Side-chain swaps in a nanobody against Gp62

The target is Gp62: MVYRSRMNTPSQLSPFETLCLAVSLCDSQADFARRVGVSPQAASNWIKRDRRAPIEACPFVERAVDDPRVVCETLRPDYQGWVVLRQLMLRGDESLREQKELAG

The starting binder, a nanobody numbered sequentially along its chain: QVQLQESGGGLVQPGGSLRLSCAASGFDIDNSAMSWVRQAPEKGLEWVSTIIVQLGSIYYKDSVKGRFTVSRDNAKNTLYLQMNSLKPEDAAQYYCARTHNFDNPRSVGNIDLRGQGTQVTVSS

All structures and binding changes here are computed predictions, not measurements.

Binder A33, in CDR1, has no steady contact with the target. Does A33S leave predicted affinity intact?

Prediction: No, it drops sharply, and the variant has no reliable pose. The contacts do not explain why so small a swap costs so much.

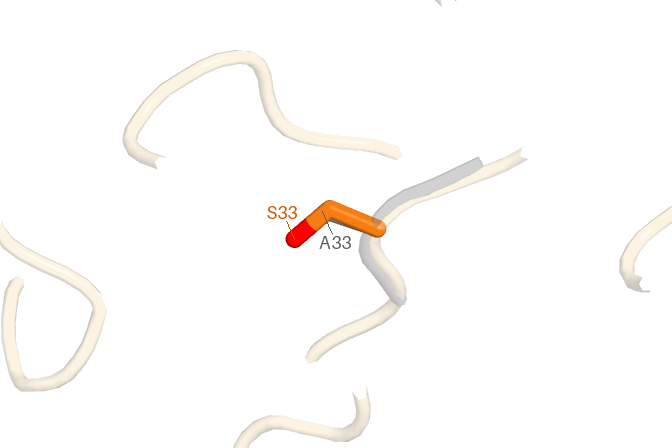
A33S overlaid on the earlier pose, old side chain gray and new orange, with no target residue (blue in other close-ups) near enough to draw. Each close-up shows one of several predicted models, with close polar atoms joined by dashes; the text follows the consensus of the predictions, so the two can differ.

Binder N31, in CDR1, touches target V23, and binder Q54, in CDR2, touches target C20. With N31F and Q54S, would the modelled binder hold on more firmly?

Prediction: No, far less firmly. No convincing complex forms. The ring may be too bulky, or serine too short, but their effects cannot be separated.

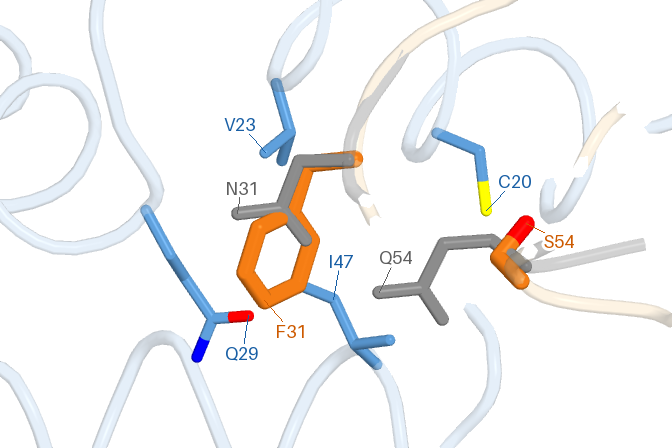
N31F and Q54S on the earlier pose, with target C20, V23, Q29 and I47.

Binder G56, in CDR2, makes no lasting target contact. Gain, loss or no change from G56D?

Prediction: Loss. The binder's placement becomes uncertain. Contacts offer no explanation, though the loop may need glycine's flexibility.

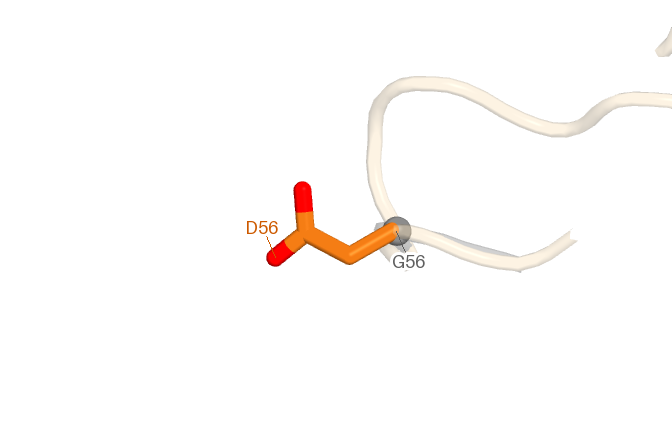
G56D on the earlier pose, with no target residue close enough to show.

Binder D28, in CDR1, has no steady partner, while N31 rests against target V23. How does a variant with D28S and N31Y compare with the best design so far?

Prediction: It probably underperforms. Without a dependable pose, neither swap can be singled out.

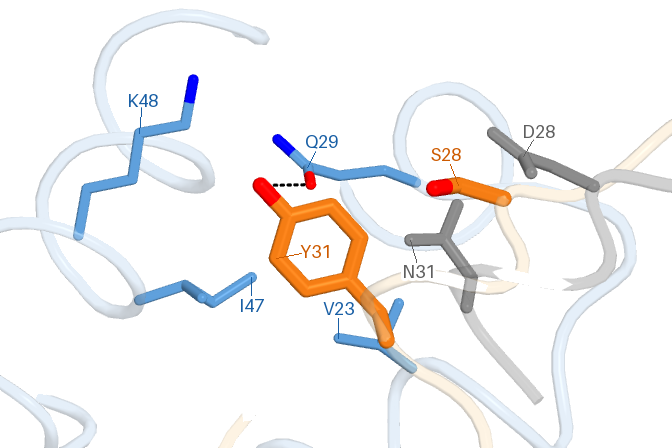
D28S and N31Y, with target V23, Q29, I47 and K48.

Binder L55, in CDR2, lies against target F16, E17 and C20. Binder D103, in CDR3, touches target L13 and forms a salt bridge with target R69. Do L55T and D103G leave predicted affinity intact?

Prediction: No, it falls steeply, with no clear docking position. Threonine offers less nonpolar surface and glycine cannot form the salt bridge, so either or both could be responsible.

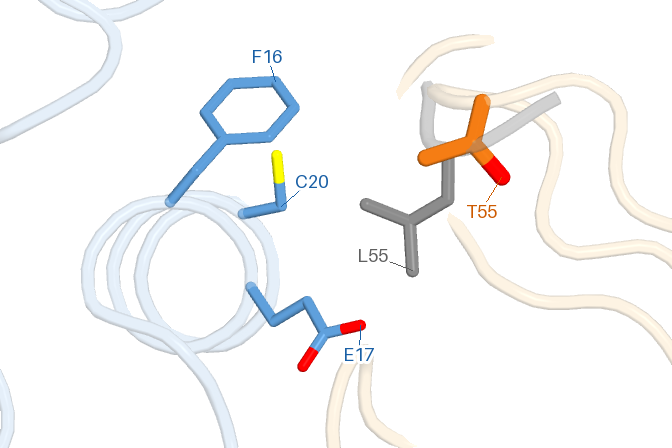
L55T on the earlier pose, with target F16, E17 and C20.

Binder S32, in CDR1, grazes target S24, while binder F102, in CDR3, nestles among target L13, C20, L21 and S24. Would S32R and F102R give a firmer modelled hold?

Prediction: No, a much weaker one, and the pose is unresolved. A charged side chain probably suits this largely nonpolar patch poorly, though crowding at binder position 32 could also contribute.

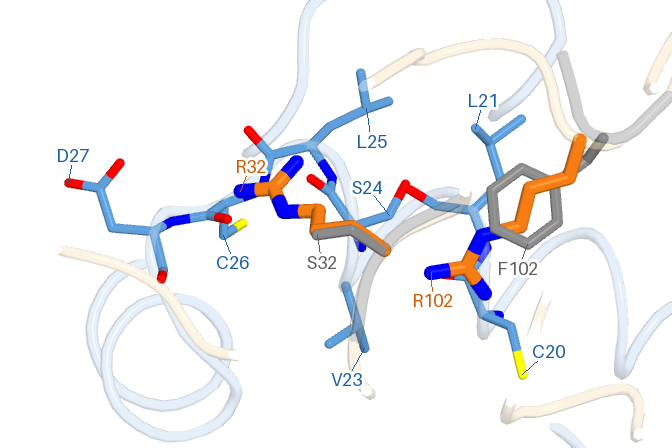
S32R and F102R on the earlier pose, with target residues including C20, L21 and S24.

Binder F102 covers that same helical patch with its ring. Gain, loss or no change from F102V alone?

Prediction: A large loss, with no trustworthy pose. Valine is nonpolar too, but probably too short to span the patch.

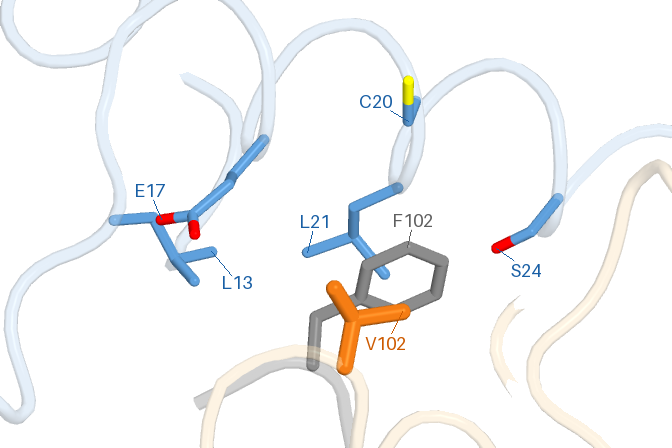
F102V on the earlier pose, with target L13, E17, C20, L21 and S24.

Binder N31 and Q54 meet target V23 and C20, respectively. How does a variant with N31T and Q54V compare with the best design so far?

Prediction: It probably does worse. No reliable pose emerges, so contacts cannot show which of these short, branched side chains matters.

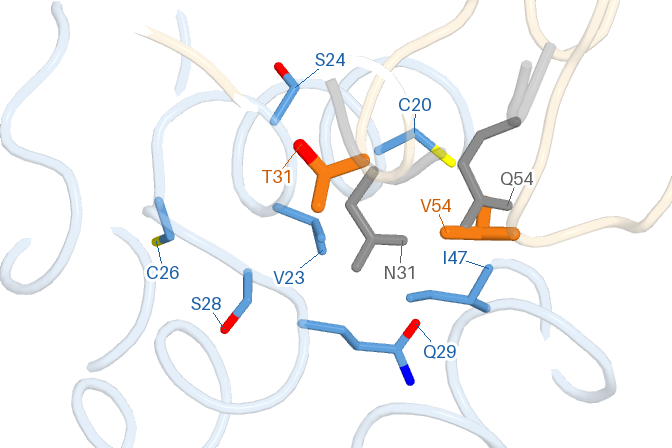
N31T and Q54V, with target residues including C20, V23 and Q29.

Binder N31 has target V23 as its only steady partner. Does N31I leave predicted affinity intact?

Prediction: No, it actually rises greatly, making this the best design so far. I31 touches target V23, S24 and S28. Binder F27 now leans on target D27, and binder D28 forms a backbone-to-backbone hydrogen bond with that same residue, although binder H100 loses its packing against target S24. Isoleucine probably fills the space better than polar asparagine and settles CDR1 against the target. N31I is carried forward.

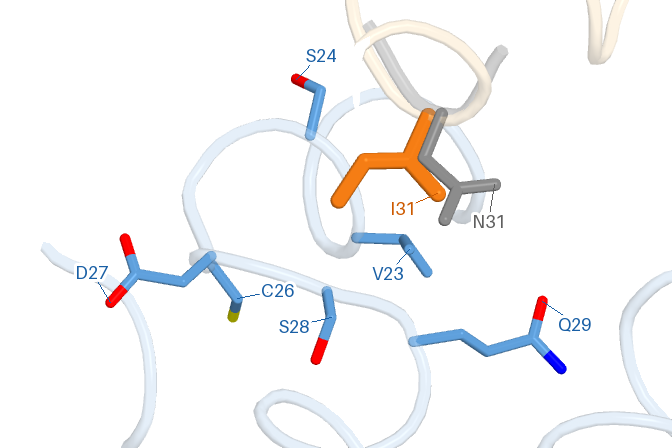
N31I, with target residues including V23, S24, D27 and S28.

In CDR3, binder H100 hydrogen-bonds to target S24, touches target L25 and makes a backbone hydrogen bond to target R69. Binder D103 meets target L13 and pairs with the charge of R69. Would H100R and D103E tighten the modelled hold?

Prediction: Yes, it is firmer. R100 bonds to the backbone of target S24 and retains the L25 and R69 contacts. E103 keeps its predecessor's contacts and also packs against target R69, while binder Q54 gains a hydrogen bond to target Q29. Longer side chains may reach these partners more comfortably, but neither swap earns the credit alone. Both join N31I in the best design so far.

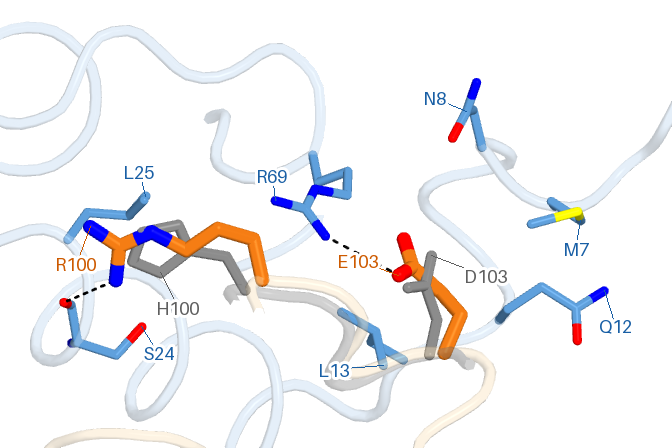
H100R and D103E, with target residues including L13, S24, L25 and R69.

Binder Q54 now contacts target C20 and Q29, and binder E103 contacts target L13 and R69. Gain, loss or no change from Q54M with E103W?

Prediction: A large loss. M54 touches target C20 and V23 without the Q29 hydrogen bond, and W103 keeps only target L13. Binder L55, R100 and F102 lose their links to target C20, R69 and L13, respectively. Trading a salt bridge for a bulky ring may displace CDR3, though this variant alone cannot assign the blame.

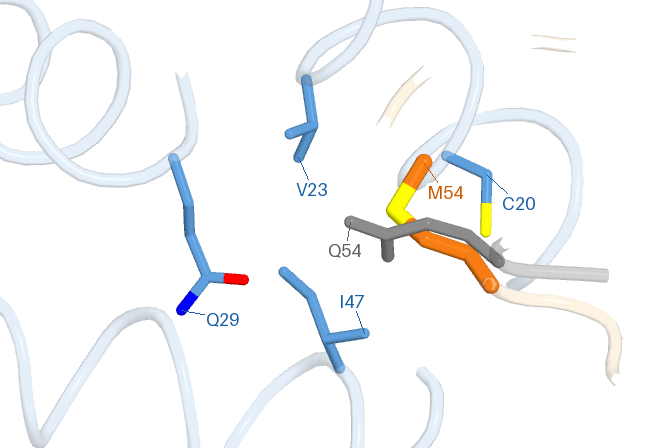
Q54M, with target C20, V23, Q29 and I47.

Binder F102 still sits against target L13, C20, L21 and S24. How does F102W compare with the best design so far?

Prediction: It probably matches it. W102 reaches the same residues, suggesting that either aromatic side chain can cover the patch. F102 stays.

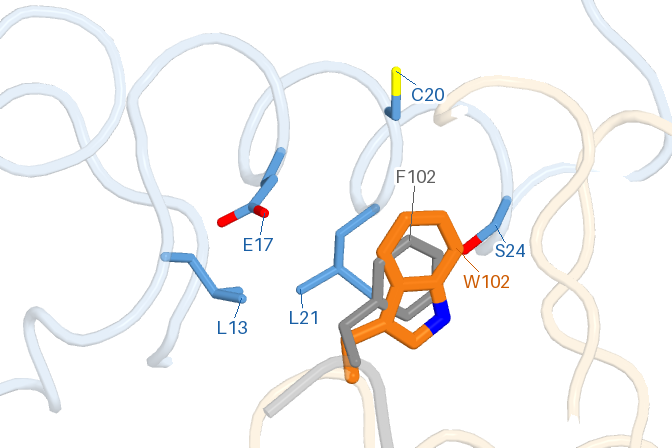
F102W, with target L13, E17, C20, L21 and S24.

Binder F27, in CDR1, only brushes target D27 in the best design so far. Does F27W leave predicted affinity intact?

Prediction: Yes, it is about the same. Binder W27 and I31 both press against target D27, but binder Q54 slips off target C20. These changes may offset each other, and the swap is not kept.

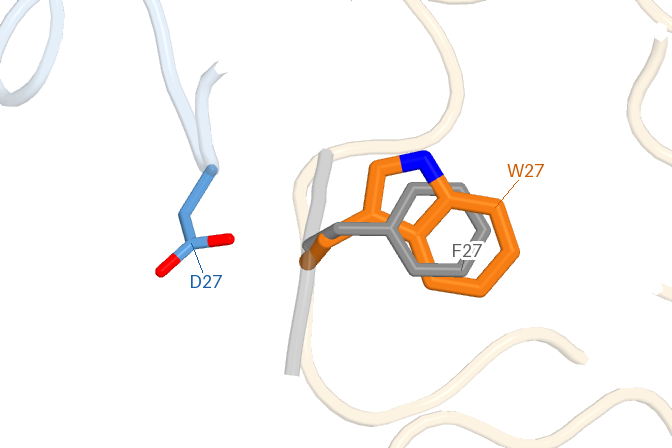
F27W, with target D27.

Binder F102 spans the target surface from L13 across C20 and L21 to S24. With F102M, would the modelled binder hold on more firmly?

Prediction: No, far less firmly. M102 retains only target C20 and L21, and binder Q54 loses its hydrogen bond to target Q29. A slim, flexible chain probably cannot replace the ring's broad face.

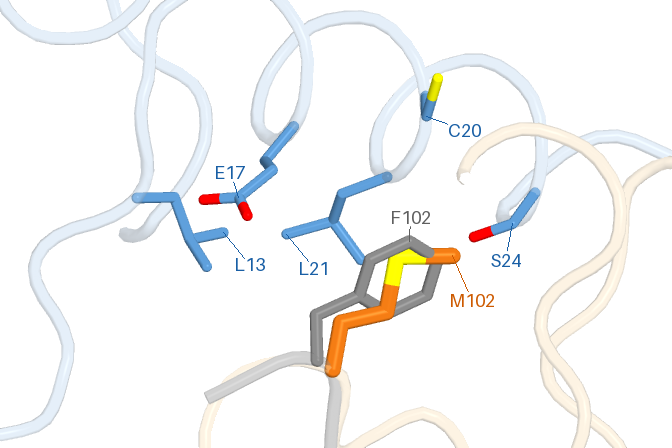
F102M, with target L13, E17, C20, L21 and S24.

Binder Q54 touches target C20 and bonds to target Q29, while binder F102 covers its helical patch. Gain, loss or no change from Q54M with F102W?

Prediction: Essentially no change, so neither is kept. W102 preserves the ring's contacts, and M54 lies against target C20, V23 and I47, perhaps compensating for the lost hydrogen bond. This points to E103W as the likelier cause of the earlier loss involving Q54M.

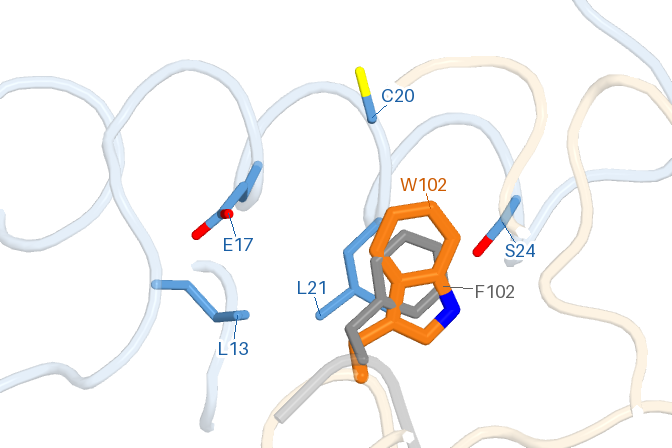
F102W in the paired variant, with target L13, E17, C20, L21 and S24.

Binder F102 contacts target L13 and L21 along with C20 and S24. How does F102L compare with the best design so far?

Prediction: It probably underperforms by a wide margin. L102 reaches only target L13 and L21, and the bond from binder Q54 to target Q29 disappears. Nonpolar character without a ring again seems insufficient.

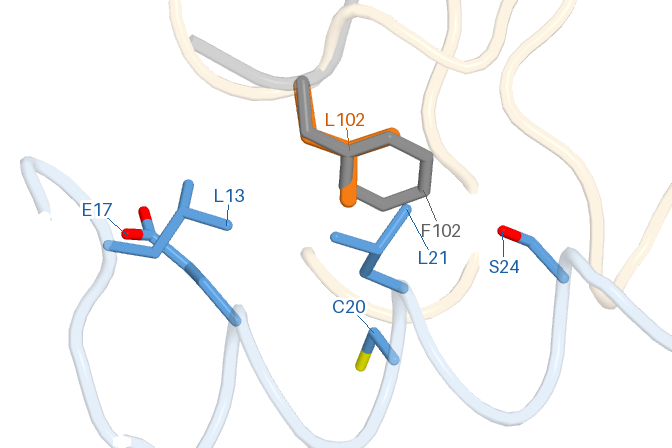
F102L, with target L13, E17, C20, L21 and S24.

The best design overall carries N31I, H100R and D103E. It has a confidently modelled interface and is predicted to bind far better than the start.

Its sequence: QVQLQESGGGLVQPGGSLRLSCAASGFDIDISAMSWVRQAPEKGLEWVSTIIVQLGSIYYKDSVKGRFTVSRDNAKNTLYLQMNSLKPEDAAQYYCARTRNFENPRSVGNIDLRGQGTQVTVSS

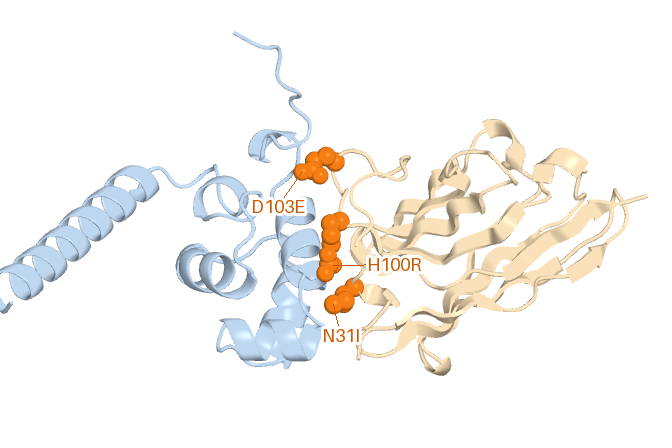
The final complex, target pale blue and binder pale orange, with side chains that differ from the start as orange spheres.

Against Gp62, the predictions favor an aromatic residue, F or W, at binder position 102 to cover target L13, C20, L21 and S24. They favor isoleucine at binder position 31, against target V23, S24 and S28, and the binder pair R100 and E103, which engages target S24 and L25 and keeps a salt bridge to R69. Binder L55 supplies nonpolar packing against target F16, E17 and C20, though it is never changed alone. Binder position 54 appears to accept glutamine or methionine, and position 27 phenylalanine or tryptophan.

The predictions disfavor V, M or L at binder position 102, as well as A33S and G56D, even though the original residues at those two positions make no steady contact. Variants that remove the acid at binder position 103, or put F, Y or T at 31, also fare worse, but each carries a second swap, so those warnings are less certain.